User: The target is a Roadblock/LAMTOR2 domain-containing protein from a Chloroflexota bacterium.
Target sequence: MAQTIAAQLDKTLNDFERNVPHVQATAVVSTDGLVIASRLPSDVEEDRIGAMGAAILSISTRSGRELERGEMVRVLIEGTEGYILIRSVGEYAILVALVEKEVRLGLLFYEAKKCIQLLREIL
Starting binder sequence: DLTVLKKYEYGNYVVALVKDDDDYIVEVFYYDDDDGEWWVILVMVYSNKDDAEARYEALVEAVNDEQ

The two are predicted to dock like this:
Amino acid sequence: MAQTIAAQLDKTLNDFERNVPHVQATAVVSTDGLVIASRLPSDVEEDRIGAMGAAILSISTRSGRELERGEMVRVLIEGTEGYILIRSVGEYAILVALVEKEVRLGLLFYEAKKCIQLLREIL
Amino acid sequence: DLTVLKKYEYGNYVVALVKDDDDYIVEVFYYDDDDGEWWVILVMVYSNKDDAEARYEALVEAVNDEQ
Repeated sequence: MAQTIAAQLDKTLNDFERNVPHVQATAVVSTDGLVIASRLPSDVEEDRIGAMGAAILSISTRSGRELERGEMVRVLIEGTEGYILIRSVGEYAILVALVEKEVRLGLLFYEAKKCIQLLREIL
Repeated sequence: DLTVLKKYEYGNYVVALVKDDDDYIVEVFYYDDDDGEWWVILVMVYSNKDDAEARYEALVEAVNDEQ
């Protein structure tokens, strides 16, 4: 059974969401901010999540290099209502996940790492 | 175009106030001993420098309260 890249990305994001309770939204975004694949509730604007994720990772990568903290490919932002996880997927894409504060962070990190490995194989 | 205005290092934390174009950004970097990697765990963006600096100072105090 041949699957399109879009179908493979969607399955990978769906599996991630099924394995991690309290994930609200996921997107795979190019480093330029263009959304490649997403699973978003209707109240989340795709273009905003793409642009936000790319901008945050760009700032964090540049500041991390300036502060000599290595390659900064991992961002976790904690807010009062939940977290935003942003991680690079190879050189040209990023994974953005919006999660509720009830999430088990260890499970989130573990499953995100698996998700990223699979995404790298598709892209 | 990114300039580090202030930084504070304590234990596994770095608190940074940076300027990128017209934005003032407060970030916290965390070194996770378990995976041996740096994470960015907080990013706050301000257009007003005084607001960013106040947040930076609050985070520095919070980091000092950590073990």
All structures here, and every gain, loss or draw, are computed estimates, not measurements. The first round makes two replacements in the starting design, p.Ala16Tyr/Glu37Arg, on strands 2 and 4. What happens?

Expert: The pair is predicted to bind more weakly, so the starting design remains the running best. There, binder Glu37 forms a salt bridge with target Arg74, while Ala16 only grazes Leu67. The variant's modelled complex is too uncertain to show new contacts. A likely contributor is charge: Arg37 would bring a positive side chain towards the positive Arg74.

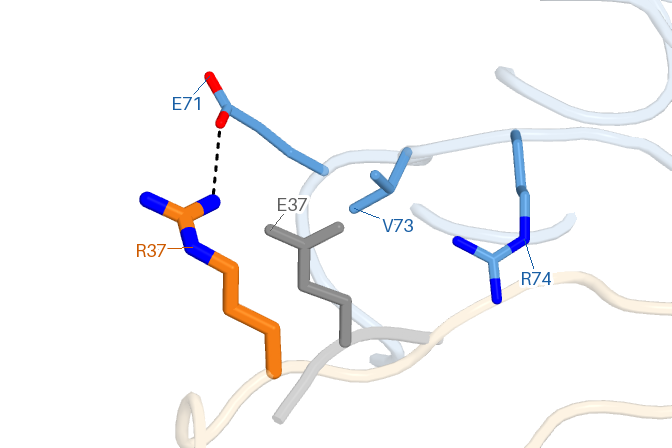
Close-up of p.Glu37Arg, with the old side chain in gray, the new one in orange and target residues Glu71, Val73 and Arg74 in blue. Each close-up shows one of several predicted models, with close polar atoms joined by dashes; only those that persist from model to model count as bonds in the text.

User: Position 37 changes again, this time to an aromatic residue, alongside a larger side chain on strand 1: p.Val4Phe/Glu37Tyr. How does that compare with the starting design?

Expert: It is inferior by the score, and the starting design stays in place. Val4 sits against target Glu66 and Leu67, and Glu37 holds its salt bridge with Arg74. Neither new side chain can be placed reliably in the model. Phe is bulkier than Val, so crowding at position 4 is one possible reason, but the two replacements can't be separated.

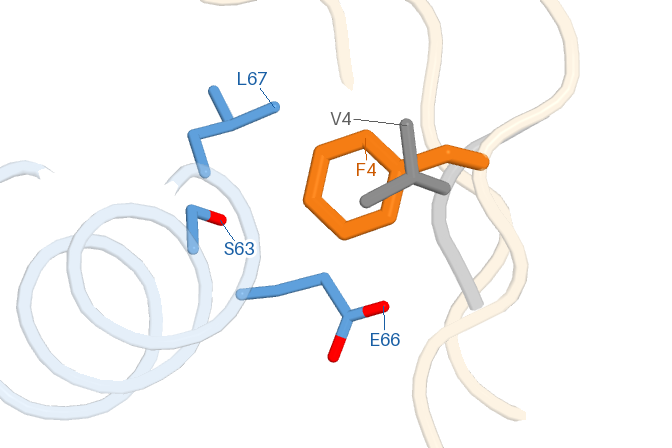
Close-up of p.Val4Phe with target residues Ser63, Glu66 and Leu67.

User: Next come p.Glu27Arg/Trp38Phe. One reverses a charge on strand 3, and the other swaps one aromatic residue for a smaller one on strand 4. Does the pair help?

Expert: No, the calculation disfavors it, and the running best is unchanged. Glu27 had hydrogen bonds to target Ser60 and Ser63, and Trp38 lay against Arg69 and Met72. The variant's predicted pose is too unsure to say what replaces them. Phe38 may simply cover less of Arg69 and Met72 than the larger Trp did, though Arg27 could equally be to blame.

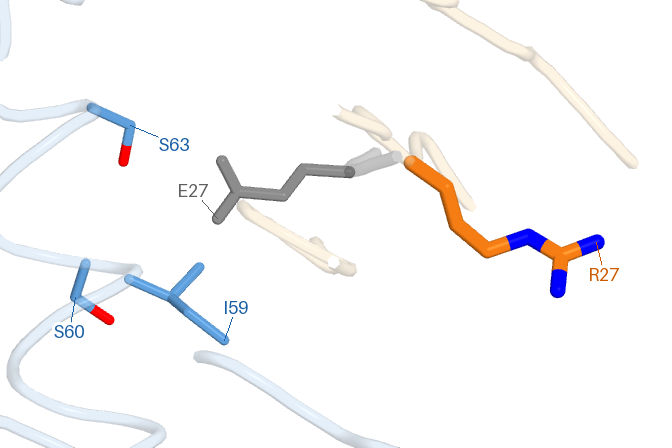
Close-up of p.Glu27Arg with target residues Ile59, Ser60 and Ser63.

User: Now a single replacement, p.Val45Trp, near the end of strand 4. What does a much larger aromatic side chain do there?

Expert: Predicted affinity increases, and this becomes the running best. Val45 had no lasting contact with the target. Trp45 lies against Ala55, Ile56 and Ile59, a nonpolar patch on a target helix, and binder Asp20 also gains contact with Ile59. The probable reason is that a large, mostly nonpolar ring system buries surface that Val left open. As the only change in the round, it earns the credit.

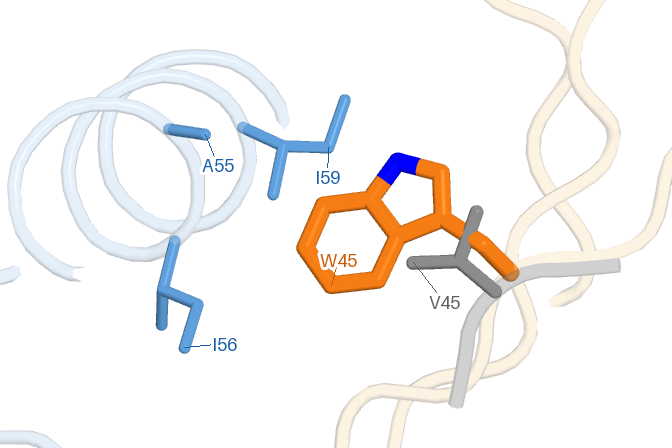
Close-up of p.Val45Trp with target residues Ala55, Ile56 and Ile59.

User: On the Trp45 design, three replacements arrive together: p.Asp20Gly/Glu37Lys/Ile41Ala. How do they fare?

Expert: They are expected to hurt badly, with a large drop against the running best, which stays. Asp20 had a salt bridge with target Arg62 and touched Ile59; Glu37 had its salt bridge with Arg74; Ile41 made only light contact with Leu76, Ile77 and Glu78. No trustworthy pose emerges for the variant. Lost charge pairing is a reasonable suspect, since Gly20 has no charge to offer Arg62 and Lys37 has the same sign as Arg74.

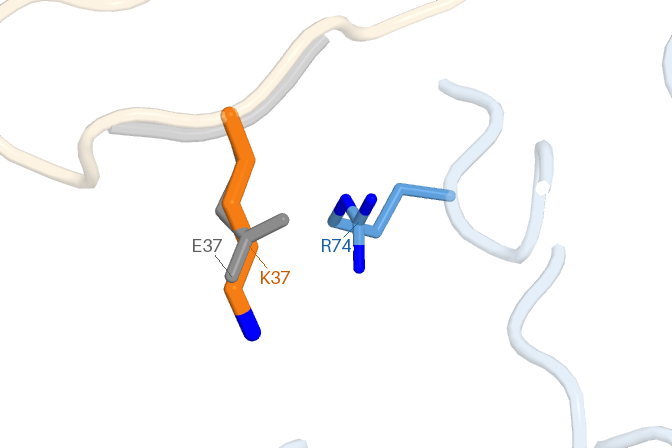
Close-up of p.Glu37Lys, laid onto the earlier design's pose, with target residue Arg74.

User: What if position 37 becomes polar but uncharged, with a change on strand 1 as well: p.Lys7His/Glu37Asn?

Expert: This pair is favored by the calculation and becomes the running best. His7 keeps Lys7's contact with target Leu67. Asn37 gives up the salt bridge but stays against Arg74 and hydrogen-bonds to it, while Trp39 loses a contact with Arg87. Asn can plausibly satisfy Arg74 through polarity alone. That explains why the change is tolerated, not why the pair is predicted to be better, and the round doesn't show which replacement matters.

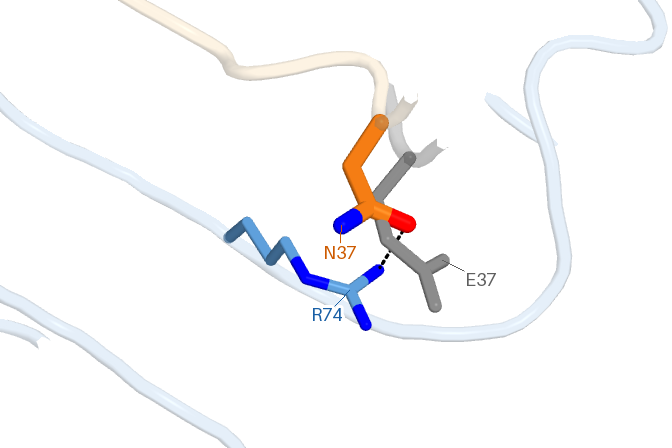
Close-up of p.Glu37Asn with target residue Arg74.

User: Strand 3 is next, with p.Ile25Val/Glu27Leu: a slight trim at one position, and an acid exchanged for a nonpolar side chain at the other. Better or worse?

Expert: Better: the pair is predicted to bind more tightly and is carried forward. Val25 keeps Ile25's contact with target Ile59. Glu27's hydrogen bonds to Ser60 and Ser63 disappear, but Leu27 rests against Ile59 and Ser63, and Leu2 gains contact with Glu66. Nonpolar Leu probably suits Ile59 better than a charged side chain does, although the benefit belongs to the pair as tested.

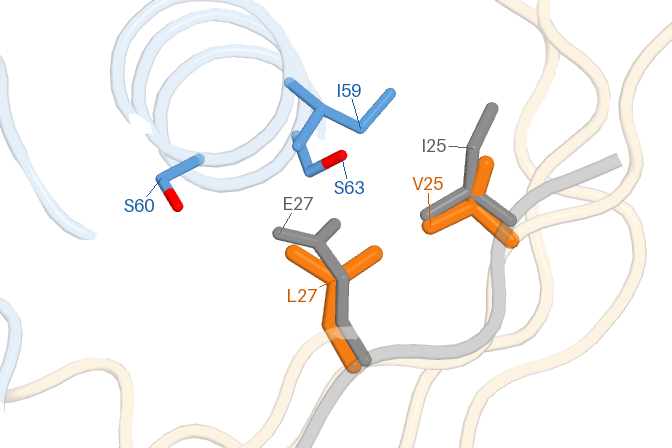
Close-up of p.Glu27Leu and p.Ile25Val with target residues Ile59, Ser60 and Ser63.

User: Three strands change at once in p.Val18Asp/Phe29Leu/Asn37His. Where does that leave predicted affinity?

Expert: Predicted affinity decreases, so the running best holds. Asp18 gains a hydrogen bond to target Ser63, where Val18 had only slight contact with Ile59 and Ser63. His37 keeps Asn37's interactions with Arg74, and Leu2 picks up Ile59. The clearest loss is at position 29: Phe touched Ser63, Gly64 and Leu67, whereas Leu reaches only Arg69. The smaller, non-aromatic side chain may cover this surface less well, but the round doesn't isolate it.

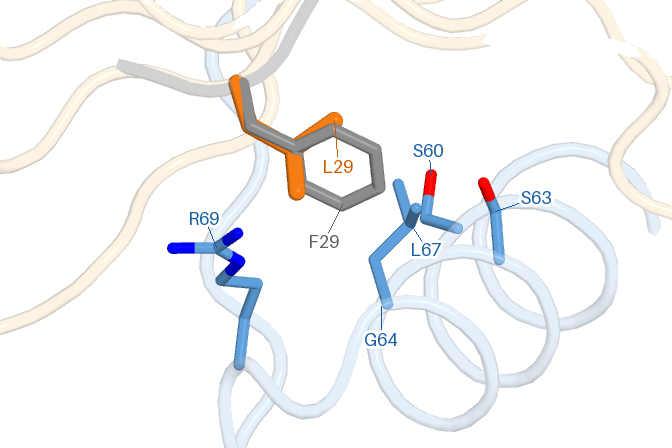
Close-up of p.Phe29Leu with target residues Ser60, Ser63, Gly64, Leu67 and Arg69.

User: Position 37 could regain a negative charge, while strand 2 takes an aromatic residue: p.Val14Tyr/Asn37Asp. Does that pay off?

Expert: It doesn't. The pair is far inferior by the score, and the running best stays. Yet several contacts look good: Tyr14 sits more firmly against target Leu67 and Arg69 than Val14 did, Asp37 forms a salt bridge with Arg74, as does binder Asp35, and Phe29 gains Arg69. Against that, His7 loses Leu67 and Trp38 loses Met72. Bulky Tyr14 may disturb its neighbors, but the contacts don't really account for so large a drop.

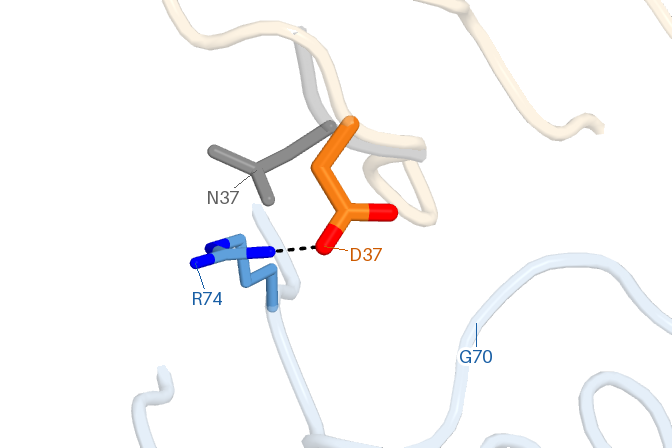
Close-up of p.Asn37Asp with target residues Gly70 and Arg74.

User: Here is another trio, p.Val14Lys/Val18Leu/Val25Ala, covering strands 2 and 3. What is the verdict?

Expert: The calculation strongly disfavors it, and nothing is carried forward. Val14 and Val18 made light contact with the target, at Leu67 and Arg69 and at Ile59 and Ser63 respectively, while Val25 sat squarely against Ile59. The variant's placement is too doubtful to read. Lys14 would put a positive charge near Arg69, a plausible source of repulsion. Ala25 is also smaller than Val, and the shares can't be divided.

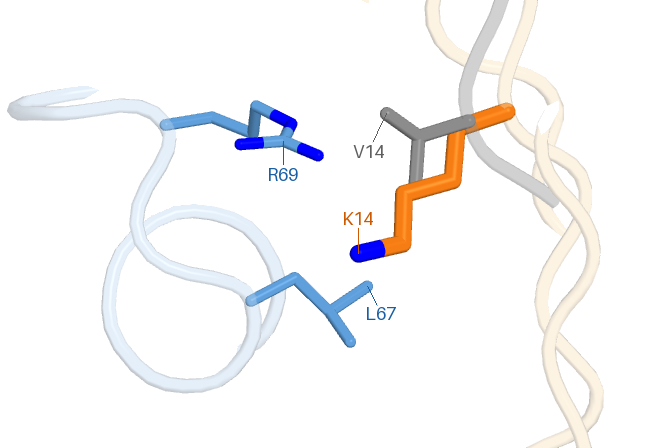
Close-up of p.Val14Lys with target residues Leu67 and Arg69.

User: Strand 3 again: p.Leu27Ala/Phe29His shrinks one nonpolar side chain and makes the other more polar. What follows?

Expert: A large predicted loss of affinity, leaving the running best as it was. Leu27 covered target Ile59 and Ser63, and Phe29 covered Ser63, Gly64 and Leu67. With both replaced, the model no longer gives a dependable arrangement. The likely reason is reduced nonpolar cover, since Ala is small and His is more polar than Phe. Which change costs more is unknown.

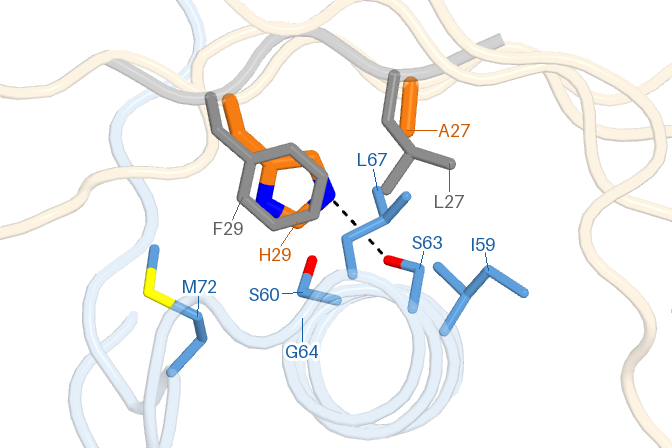
Close-up of p.Phe29His and p.Leu27Ala with target residues Ile59, Ser60, Ser63, Gly64, Leu67 and Met72.

User: Position 14 returns, alone this time, with p.Val14Leu. Does one slightly larger nonpolar side chain matter?

Expert: Yes, it is expected to help, and the design with Leu14 is the new running best. Val14 had only loose contact with target Leu67 and Arg69; Leu14 rests firmly against both. The extra length probably adds nonpolar contact with Leu67 without bringing in a charge. Since nothing else changes, the predicted gain can be assigned to this replacement.

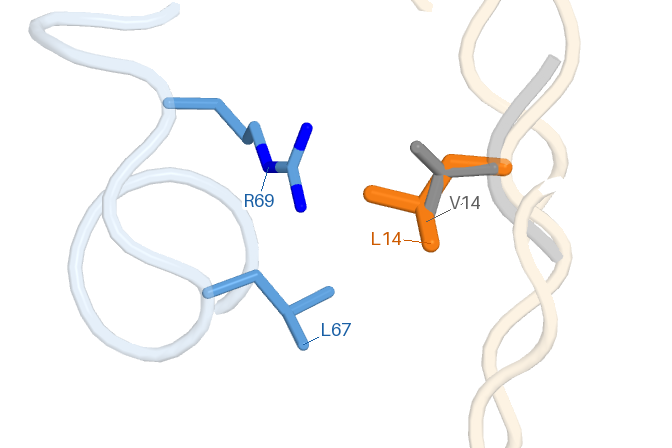
Close-up of p.Val14Leu with target residues Leu67 and Arg69.

User: What about p.Tyr31Phe on strand 3, which removes only a hydroxyl group?

Expert: It comes out level with the running best, which is kept. Neither Tyr31 nor Phe31 makes a lasting contact with the target in the models. That fits the flat result: a small change in polarity away from the interface has little to act on.

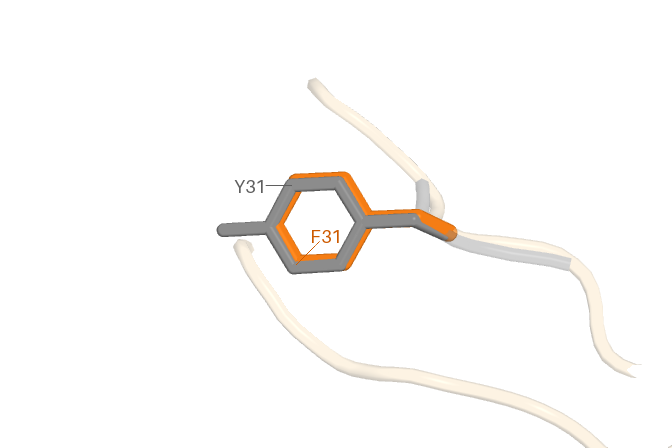
Close-up of p.Tyr31Phe, with no target residue near enough to draw.

User: The next round enlarges three side chains, p.His7Phe/Ala16Met/Val43Leu. Do they add up to a better fit?

Expert: They are predicted to bind more weakly, so the Leu14 design stays. There are local gains: Met16 meets target Ser63 and Leu67, and Val18 reaches Ile59. Phe7 keeps Leu67, while position 43 moves from Ile77 to Ile56 and Ile59. But Leu2 loses Ser63, and both Val4 and Phe29 lose Leu67. The added bulk may be pushing established neighbors aside; no single replacement can be singled out.

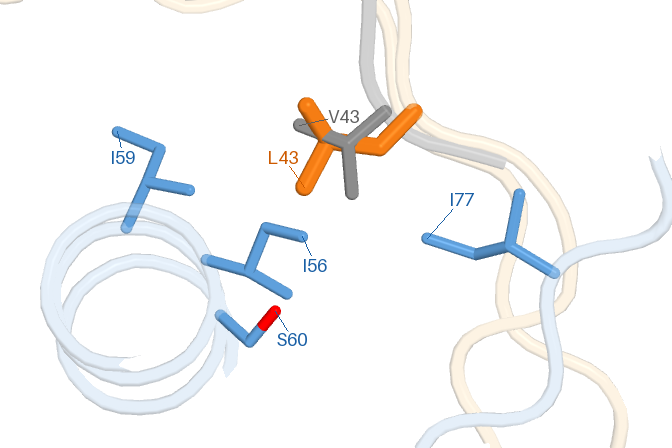
Close-up of p.Val43Leu with target residues Ile56, Ile59, Ser60 and Ile77.

User: Position 29 is now tested by itself with p.Phe29Arg. Can a long, charged side chain serve there?

Expert: Not according to the prediction, which is far worse than the running best. Phe29 lay across target Ser63, Gly64, Leu67 and Met72. With Arg29, the computed complex has no dependable pose. A positive side chain is probably a poor substitute for an aromatic one beside Leu67 and Met72, with Arg69 also nearby. This was the only change, so the predicted loss can be traced to position 29.

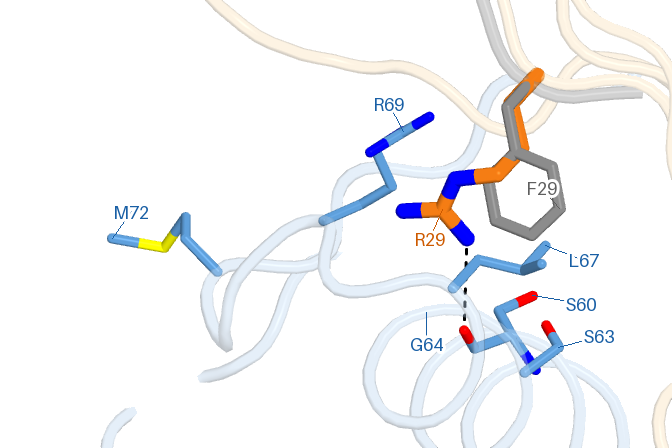
Close-up of p.Phe29Arg with target residues Ser60, Ser63, Gly64, Leu67, Arg69 and Met72.

User: Two subtle replacements come next, p.Val25Thr/Ile41Leu, on strands 3 and 4. Are they small enough to be harmless?

Expert: Far from it: predicted affinity decreases sharply, and the running best is retained. Thr25 still touches target Ile59, and Leu41 keeps the same light contact with Leu76, Ile77 and Glu78. Elsewhere, Val18 gains Ile59, but Asp20 loses it and Phe29 loses Leu67. Thr is more polar than Val, which may suit Ile59 less well. Even so, these modest contact changes don't fully explain the size of the drop.

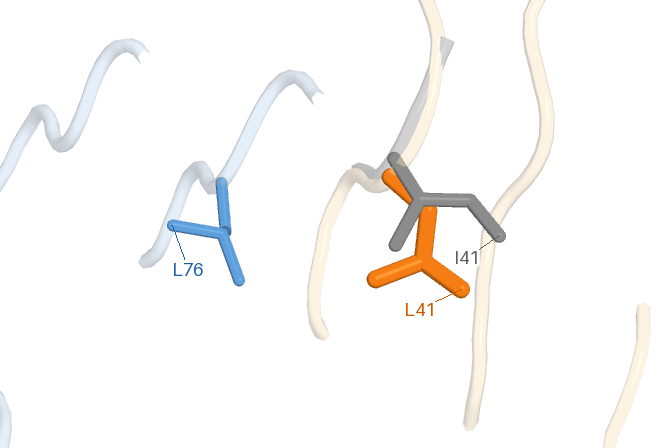
Close-up of p.Ile41Leu with target residue Leu76.

User: The acid that began at position 37 now returns, with a nonpolar residue on strand 1: p.Lys6Leu/Asn37Glu. What is the result?

Expert: The pair scores about the same as the running best and isn't carried forward. Glu37 trades Asn37's hydrogen bond to target Arg74 for a salt bridge. Position 6 has no stable target contact with either residue, and Val18 gains Ile59. Both a polar and an acidic side chain can plausibly satisfy Arg74, so the exchange may roughly balance.

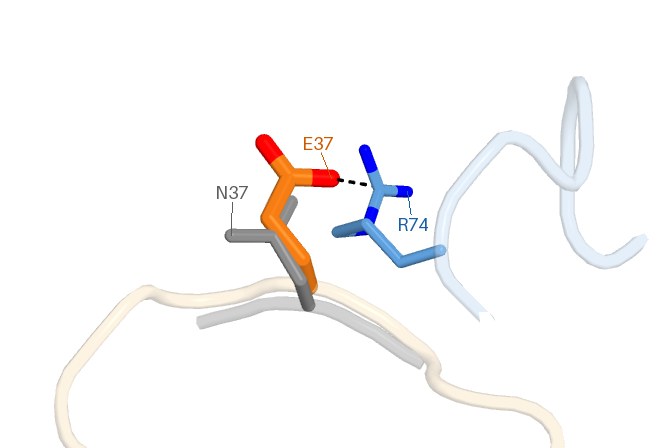
Close-up of p.Asn37Glu with target residue Arg74.

User: Then a trio largely away from the target: p.Asp1Ser/Tyr10His/Leu42Ser. Does it register at all?

Expert: It does. The trio is superior by the score and becomes the running best. Positions 1 and 10 have no lasting target contact before or after, and position 42 merely brushes target Ile77 either way. The contacts therefore don't explain the predicted gain. All three new residues are polar, which may suit exposed positions, but that is a guess, and the credit can't be divided.

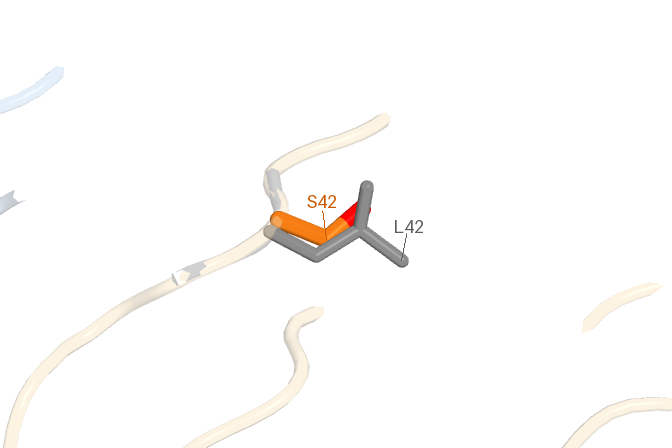
Close-up of p.Leu42Ser, with no target residue near enough to draw.

User: On that design, p.Tyr31Phe/Glu61Ala revisits position 31 and changes a residue on the binder's helix. Any effect?

Expert: No meaningful one: the calculation calls it a tie, and the running best remains. None of the old or new side chains at these positions has a stable contact with the target, which is consistent with a neutral result.

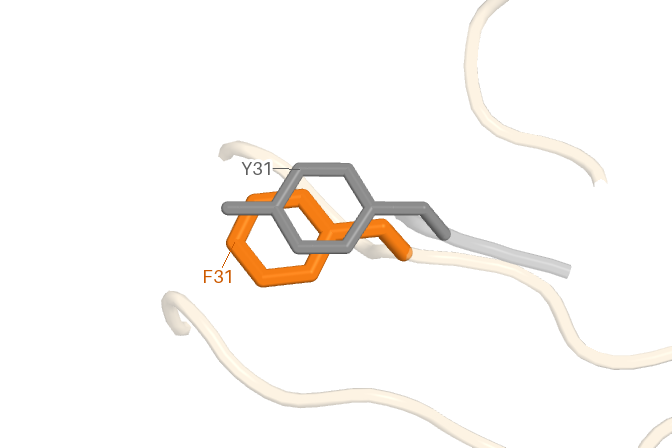
Close-up of p.Tyr31Phe, with no target residue near enough to draw.

User: That completes the rounds. Which design finishes on top?

Expert: The one carrying p.Asp1Ser/Tyr10His/Leu42Ser on top of the earlier accepted replacements: Trp45, His7 with Asn37, Val25 with Leu27, and Leu14. It is predicted to bind far more tightly than the starting design, and its modelled interface is confident.
Final binder sequence: SLTVLKHYEHGNYLVALVKDDDDYVVLVFYYDDDDGNWWVISVMWYSNKDDAEARYEALVEAVNDEQ

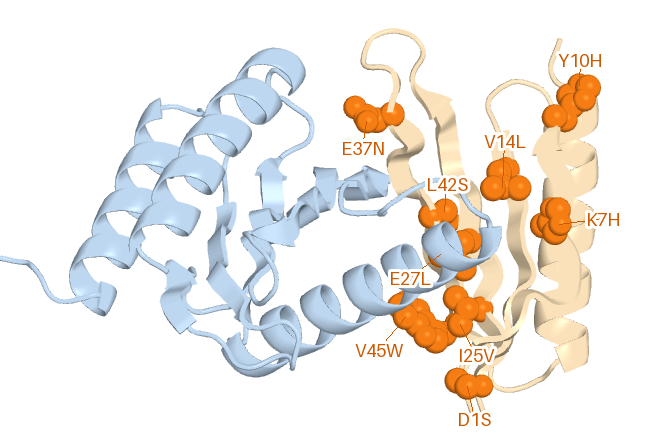
The whole final complex, with the target in pale blue, the binder in pale orange and the side chains that differ from the start as orange spheres.

User: So what does this target want from a binder?

Expert: The predictions favor a mostly nonpolar face with polar or charged residues placed to meet the target's arginines.

The best-supported lessons come from single replacements. Position 45 favors a large aromatic: Trp covers Ala55, Ile56 and Ile59. Position 14 favors Leu against Leu67 and Arg69; Lys and Tyr there appeared only in much weaker combinations. Position 29 favors Phe over Arg by a wide margin, and the rounds with Leu or His point the same way without isolating it.

Other lessons are less certain. Val25 and Leu27 suit Ile59 as a pair, while Ala or Thr at 25, and Arg or Ala at 27, occurred only in losing combinations. At 37, facing Arg74, Asn and Glu both look workable. Arg and Lys are best avoided on charge grounds, and Asp's salt bridge didn't rescue its round.

Asp20 and Glu9 pair with Arg62 and Arg69, and are sensible to keep, although Glu9 was never varied and Asp20 only within a trio. Trp39 and Val40 also contribute broad contacts and were never tested. Position 31 tolerates Tyr or Phe.

Above all, extra contacts alone are a poor guide: several rounds gained them and still lost predicted affinity, perhaps because neighboring contacts were disturbed.